# Mutating a minibinder against an S1 motif protein

A tryptophan in a loop is the landmark of this site, offering a broad aromatic ring for a binder to lean on. The target is an S1 motif domain-containing protein from Nocardiopsaceae, possibly just one domain of it, and its partner is a 72-residue minibinder.

Target: MAHPDSAGIALIPGQTVRAEVIDHQPWGIFVRIVDPEGVIASVDASAMDSPSGSFIALPEERPSVGTEVTAVVQEVRRWTPPGHVRLSLRAKDLEEFRWRCDLCMTPTTLSLGGDGVAMDVKSAEAPGSHTIVAHRACLLDVLHPESLERARVTAVGYSHRSRTH

Starting binder: EEIIISEEIVEIPLDENTTMYIAYETIERNGEINHFIYRSWTVDEDGDTQEFHSDLYLTDENFEQLLDIYSN

In silico complex, binder last:
């Protein structure tokens, strides 16, 4: 039971979650997220710390099945085929999660207090949604000022907005 | 200065019901060979896929080690 439908899952990149390890794979592990309940996610071996200093967590270095871990949401995919939730267990990512901005291609910070924004984009032409990650500043640069007021652009943390005519 | 030499997909049988695929570019820079994994996934007997490792840039040595770990 590796691929539950994740459409409508209210998880966003940069969010911290608790999860239980349920399965090991050569490439990583599967976990079950505690809240929201029942969501199955994966953690790549490259998204785990390696005590031996390897470039990926070696099979023996991975958390055992049944272990509860704290993770940060790395990516949520909600399109066809069935969606995927990917997490990171790396200490650096738990401290500060950064992801590539889709507008300028340089990293933005999605964890608490950061300048990153994650948006779900839906099209009338296809089912599902697509997450776009951007710096708040990059998004503000391309949106019409009147649309910014109506769009209620939100980032992790808080923001201030002023309007000038 | 970086030159994409090739783009390939490696197929790794995990068991009789599941096959792993790793799609990567081989890149040369200043005489060094590196590999950029841009998509990795498995397909099970029902045709369901699981995506893992994307945007992973590896030295030639680490790429060979990764393939060895996943093949055994």
């Amino acid at each position: 039971m590796a691929h539950p439908d994740s459409a409508g899952i209210a998880l966003i990149p940069g969010q911290t979650v608790r999860a239980e390890v349920i399965d090991h794979q050569p490439w990583g592990i599967f976990v079950r997220i505690v809240d929201p309940e029942g969501v199955i996610a994966s953690v790549d071996a490259s998204a785990m710390d390696s005590p031996s200093g390897s470039f990926i967590a070696l099979p023996e270095e991975r958390p055992s099945v049944g272990t509860e871990v704290t993770a940060v949401v790395q990516e949520v995919r909600r399109w066809t085929p069935p969606g995927h939730v990917r997490l990171s267990l790396r200490a650096k990512d738990l401290e500060e999660f950064r992801w590539r901005c889709d507008l300028c291609m340089t990293p933005t910070t999605l964890s608490l207090g950061g300048d990153g924004v994650a948006m779900d984009v839906k099209s009338a032409e296809a089912p599902g949604s697509h997450t776009i990650v951007a710096h708040r500043a990059c998004l503000l640069d391309v949106l019409h000022p009147e649309s910014l007021e109506r769009a209620r652009v939100t980032a992790v943390g808080y923001s201030h907005r002023s309007r000038t005519h | 200065e970086e030159i994409i030499i090739s783009e390939e997909i490696v197929e790794i049988p995990l068991d009789e019901n599941t096959t792993m695929y790793i799609a990567y570019e081989t890149i040369e820079r200043n005489g060094e060979i590196n590999h950029f994994i841009y998509r990795s996934w498995t397909v099970d007997e029902d045709g369901d896929t699981q995506e893992f490792h994307s945007d992973l840039y590896l030295t030639d040595e680490n790429f060979e080690q990764l393939l060895d770990i996943y093949s055994n």

Every structure and binding effect described here is computed, not measured. Each round mutates the template, meaning the best design so far. Mutations always belong to the binder, and the residues they touch belong to the target.

## Round 1: Q65F+Y70F

In the binder's helix, Gln65 rests on target Phe55, and Tyr70 on Pro26 and Trp27. The predicted binding call is a large loss. No reliable bound arrangement emerges, so the added ring and the missing hydroxyl cannot be judged separately.

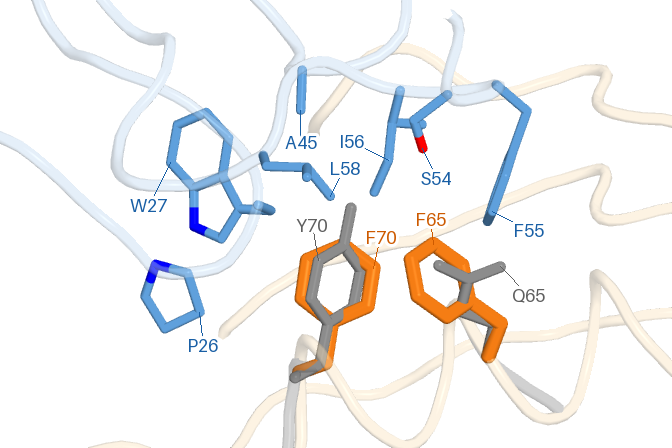
Q65F+Y70F overlaid on the template's pose near target Pro26, Trp27 and Phe55, with old side chains gray, new ones orange and target residues blue. Here and below, any dashes link polar atoms that lie close in one sampled model; the discussion ignores those that don't recur across predictions.

## Round 2: E51P+F52W+N62L

Strand residue Glu51 forms a salt bridge with target Arg77 and touches His84; loop residue Phe52 meets Trp27, and helix residue Asn62 meets Phe55. The modelled hold becomes much looser. The binder cannot be placed confidently. Proline, lacking a backbone NH, may disrupt the strand, but it is only one suspect.

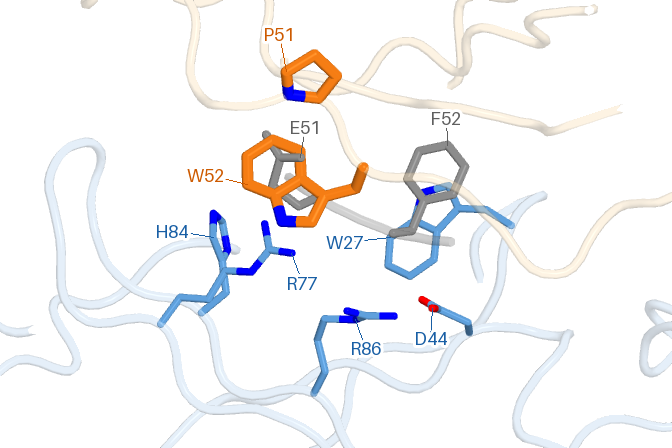
E51P+F52W overlaid on the template's pose near target Trp27, Arg77 and His84.

## Round 3: E51D+H53L

Glu51 pairs with target Arg77, while loop residue His53 lies against Asp44, with a backbone hydrogen bond there and another hydrogen bond to Ser46. Prediction places this variant below the template. Asp51 keeps the salt bridge, but Leu53 only grazes Asp44, Ser46, Gln74 and Arg86, and binder Gln50 leaves Trp27. The lost hydrogen bonds are a plausible cause.

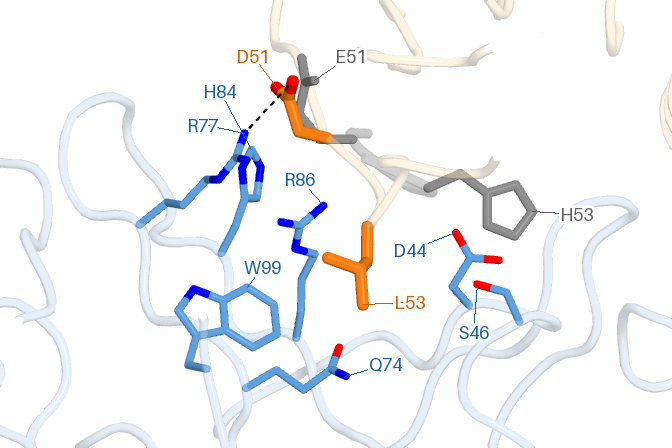
E51D+H53L beside target Asp44, Ser46 and Arg77.

## Round 4: T49N+Q65W

Strand residue Thr49 has no lasting contact, and Gln65 lies on target Phe55. Predicted binding strength shrinks sharply. The bound geometry is uncertain. Both aromatic replacements at 65 fare badly, suggesting crowding, though neither is tested alone.

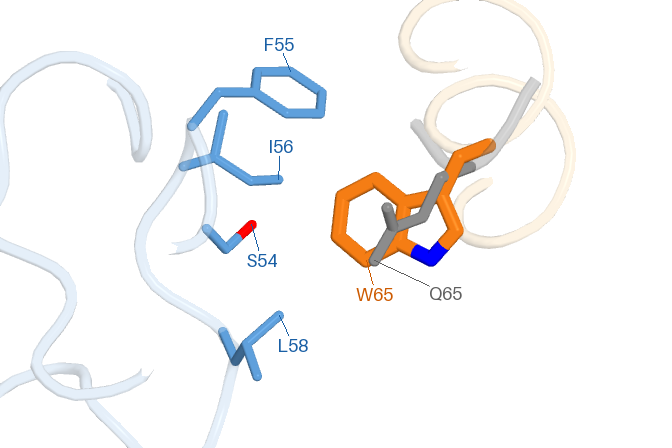
Q65W beside target Ser54, Phe55 and Ile56.

## Round 5: F52Y+L56M+I69M

Phe52 touches target Trp27, strand residue Leu56 touches Ser46, and helix residue Ile69 touches Pro59. The computed verdict is a badly impaired binder. These mutations look conservative, yet together they leave no dependable pose from which to read a cause.

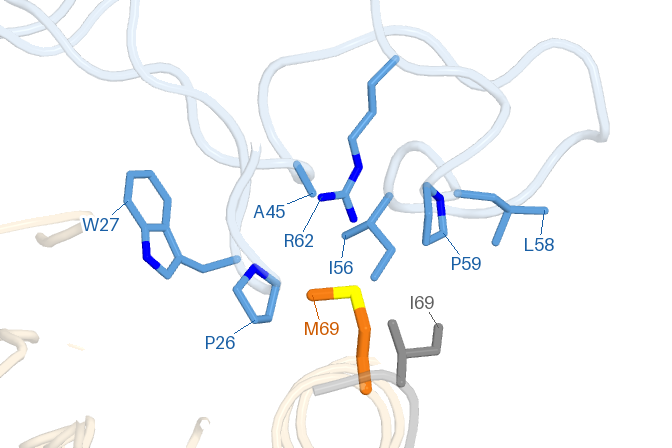
I69M beside target Ile56, Leu58 and Pro59.

## Round 6: D48I+F52L+H53R

Strand residue Asp48 has no steady partner, Phe52 leans on target Trp27, and His53 bonds to Asp44 and Ser46. This variant is predicted to bind far more weakly than the template. Its placement is unresolved, and the round cannot apportion blame.

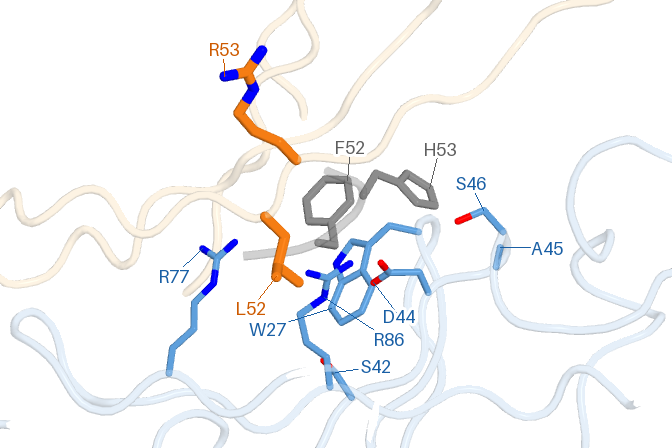
F52L+H53R overlaid on the template's pose near target Trp27, Asp44 and Arg86.

## Round 7: H53R

Now only His53, the partner of target Asp44 and Ser46, changes. The predicted call is a large loss. Again no convincing complex forms. Arginine may be too long here, or its positive charge may repel target Arg86. This mutation could account for round 6 by itself.

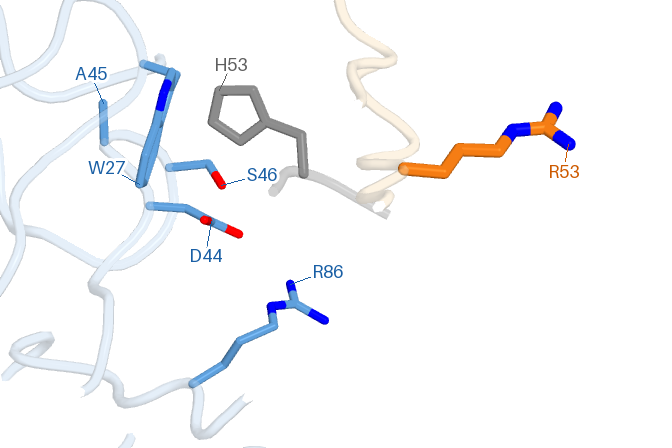
H53R overlaid on the template's pose near target Asp44, Ser46 and Arg86.

## Round 8: E51Q+F52W

Glu51 gives up the charge it presents to target Arg77, and Phe52 grows beside Trp27. The expected hold is much looser. There are no trustworthy contacts to inspect, but every variant enlarging position 52 has done poorly. Space may be limited, although other mutations accompany each attempt.

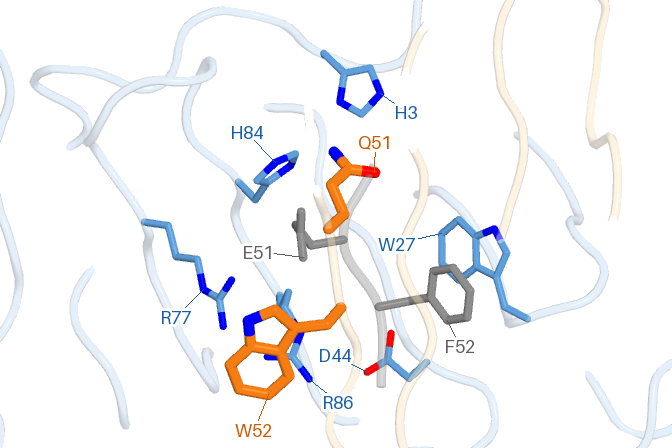
E51Q+F52W overlaid on the template's pose near target Trp27 and Arg77.

## Round 9: M20L+N62L+Y70V

Strand residue Met20 meets target Trp27, Asn62 meets Phe55, and Tyr70 covers Pro26 and Trp27. Prediction puts the variant far below the template. It finds no settled position. Valine probably cannot cover what tyrosine's ring does, though that effect is not isolated.

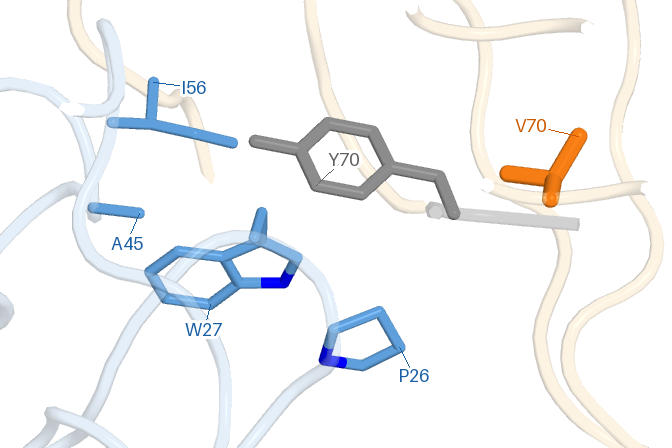
Y70V overlaid on the template's pose near target Pro26 and Trp27.

## Round 10: D48Q

Asp48, without a stable target contact, becomes longer and neutral. Modelled binding strength shrinks. Gln48 finds no partner either, and binder His53 loses its hydrogen bond to target Ser46. The effect may therefore be indirect, a reminder to look beyond the mutated residue.

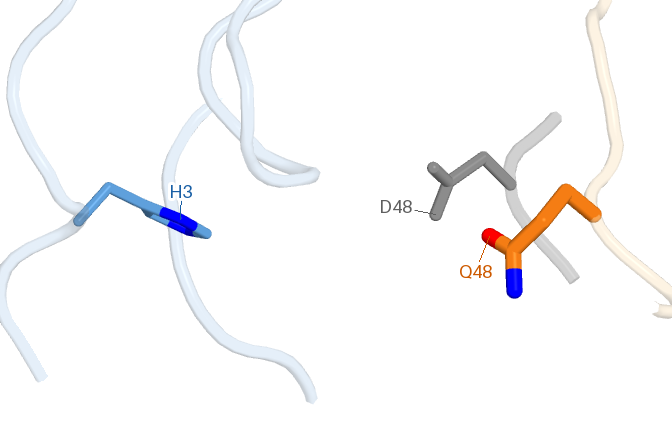
D48Q with target His3.

## Round 11: D48N+Q50L

Asp48 changes again, together with its strand neighbour Gln50, which rests on target Trp27 and Phe30 and hydrogen-bonds to Ser42. The computed verdict is an improved binder, and this becomes the template. Asn48 merely brushes Pro81. Leu50 gives up the hydrogen bond but nestles against Trp27, Phe30 and His84. A hydrophobic side chain plausibly suits these rings better than an amide, which is costly to remove from water, but the two mutations share the credit.

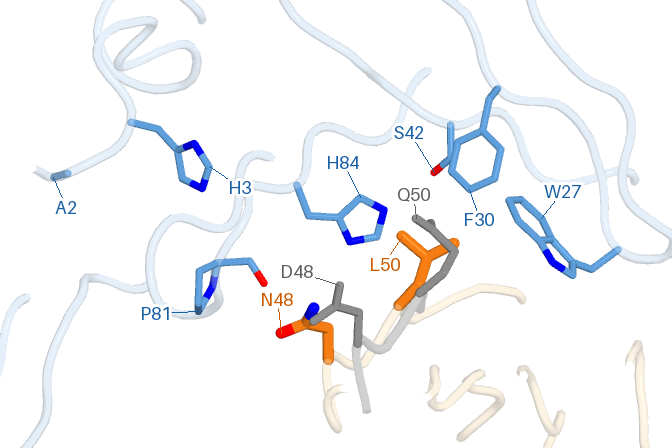
D48N+Q50L beside target Trp27, Phe30, Pro81 and His84.

## Round 12: E51N+L58K+L66D

In this template Glu51 lies against target Arg77, while strand residue Leu58 and helix residue Leu66 both touch Phe55. The variant is predicted to be a far weaker binder. No pose is credible. Replacing two leucines with charges probably spoils the oily surface that receives Phe55, and Asn51 may also contribute.

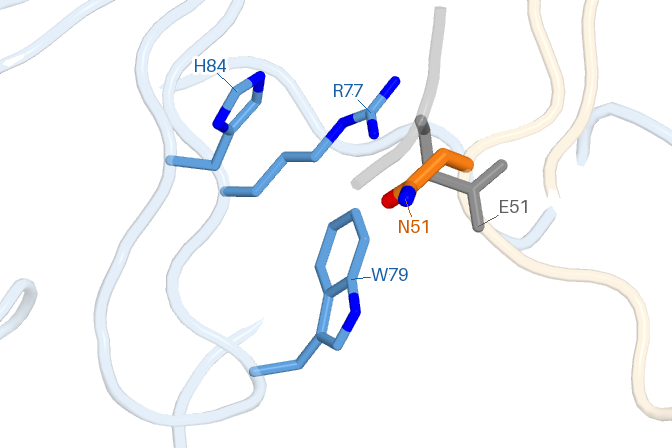
E51N beside target Arg77, Trp79 and His84.

## Round 13: Y70E

Tyr70, lying over target Pro26 and Trp27, changes alone. The predicted call is a large loss. The binder no longer docks reliably, probably because glutamate both removes a broad ring and brings charge to a nonpolar patch.

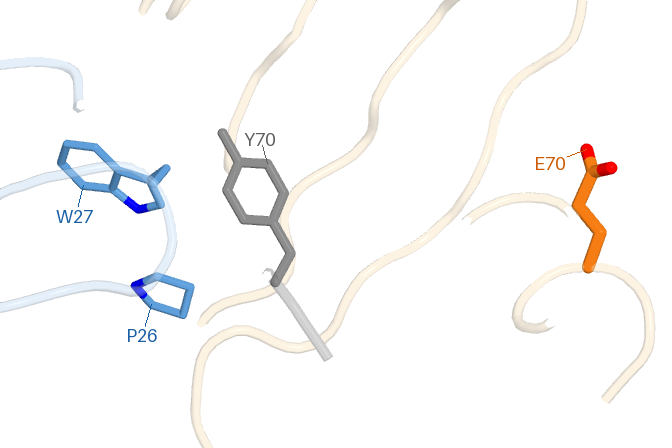
Y70E overlaid on the template's pose near target Pro26 and Trp27.

## Round 14: F52L

Phe52, against target Trp27, becomes smaller but stays hydrophobic. The modelled hold tightens, and F52L joins the template. Leu52 keeps the Trp27 contact and adds a backbone hydrogen bond to Arg86, perhaps because less bulk lets the chains approach. The same mutation appears in round 6, showing how a poor combination can conceal a useful change.

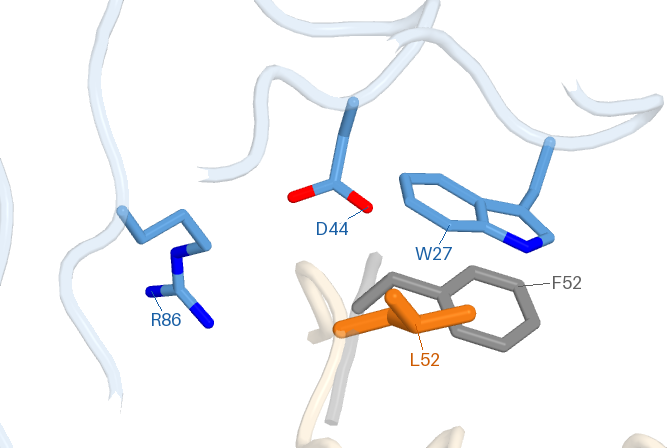
F52L beside target Trp27, Asp44 and Arg86.

## Round 15: N48M+E51D+L52V

Asn48 now touches target Pro82, Glu51 touches Arg77 and has a backbone hydrogen bond to His84, and Leu52 engages Trp27 and Arg86. Prediction ranks this variant far below the template. Its contacts cannot be resolved. Shortening two adjacent side chains may leave their partners out of reach, though Met48 could matter too.

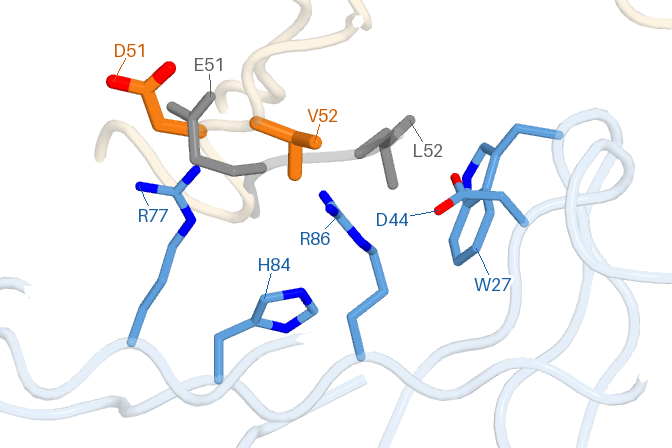
E51D+L52V overlaid on the template's pose near target Trp27, Arg77 and Arg86.

## Round 16: I69V

Ile69, resting on target Pro59, loses one carbon. Expected binding strength shrinks. Val69 touches both Ile56 and Pro59, and binder Gln65 gains a hydrogen bond to Ser54, but Leu52 loses its backbone bond to Arg86. The binder may shift, but these mixed changes do not clearly explain the result.

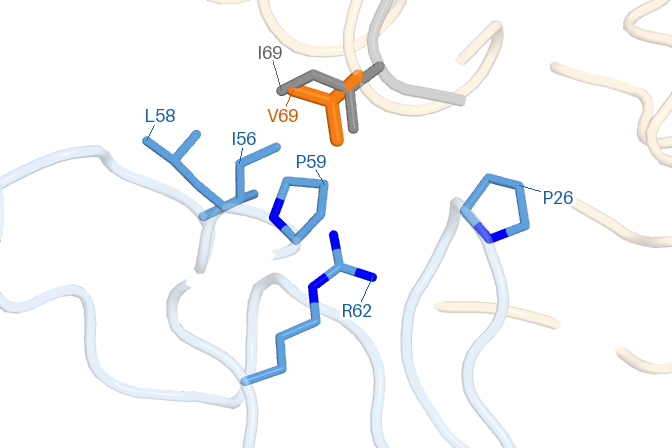
I69V beside target Ile56 and Pro59.

## Round 17: L14Q+M20L+H53E

Leu14, in the first strand, touches target Pro26, and Met20 touches Trp27. His53 lies against Asp44 with a backbone hydrogen bond. The computed verdict is an improved binder, and all three mutations are kept.

Gln14 and Leu20 retain their predecessors' partners. Glu53 keeps the Asp44 contacts, hydrogen-bonds to Ser46 and Gln74, and forms a salt bridge with Arg90. Elsewhere, binder Thr42 reaches Trp27, Thr49 hydrogen-bonds to Arg77 and Leu50 meets Ser42, while Leu52 loses its bond to Arg86. The polar network plausibly outweighs repulsion between Glu53 and Asp44. That fits the poorer results with leucine and arginine here, although H53E is never tested alone.

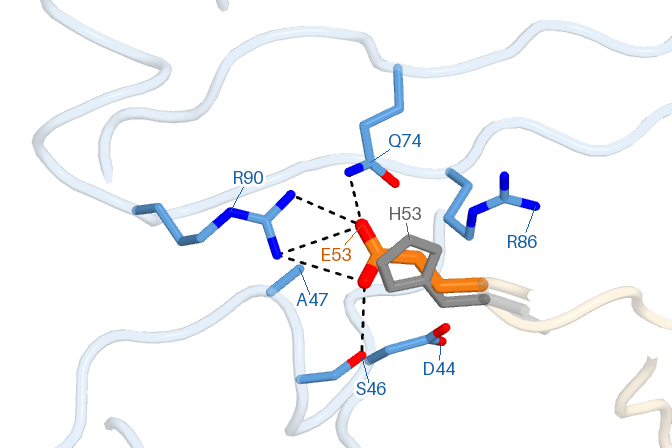
H53E beside target Asp44, Ser46, Gln74 and Arg90.

## The final design: L14Q+M20L+D48N+Q50L+F52L+H53E

The round 17 design is the best overall. It has a confidently modelled interface and is predicted to bind far better than the starting binder.

Final binder: EEIIISEEIVEIPQDENTTLYIAYETIERNGEINHFIYRSWTVDEDGNTLELESDLYLTDENFEQLLDIYSN

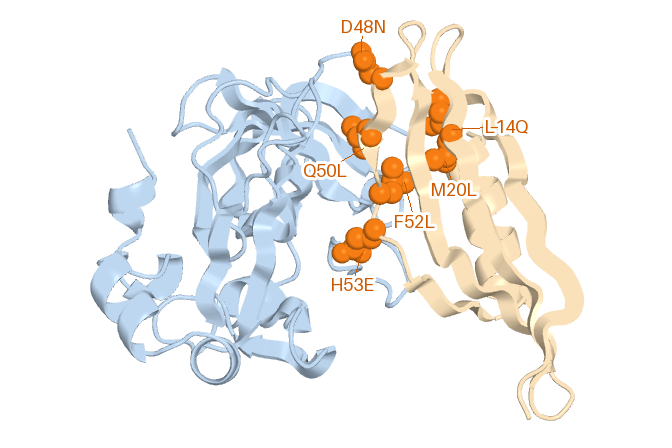
The final complex, with the target pale blue, the binder pale orange and side chains that differ from the start as orange spheres.

## What this target wants

The predictions favor hydrophobic cover around target Trp27, supplied by binder leucines at 20, 50 and 52 and the ring of Tyr70. They also favor keeping binder Leu58 and Leu66 against target Phe55, flanked by Asn62 and Gln65, and keeping Ile69 against Ile56 and Pro59.

On the polar side, the favored design has glutamate at binder position 53, reaching target Ser46, Gln74 and Arg90. Its adjoining strand carries Asn48 beside Pro82 and makes backbone hydrogen bonds from Thr49 to Arg77 and from Glu51 to Arg86.

Single mutations give the clearest predicted warnings: avoid arginine at 53, glutamate at 70, valine at 69 and glutamine at 48. Combined mutations argue more tentatively against large rings at 52 or 65, proline at 51, and charges facing target Phe55.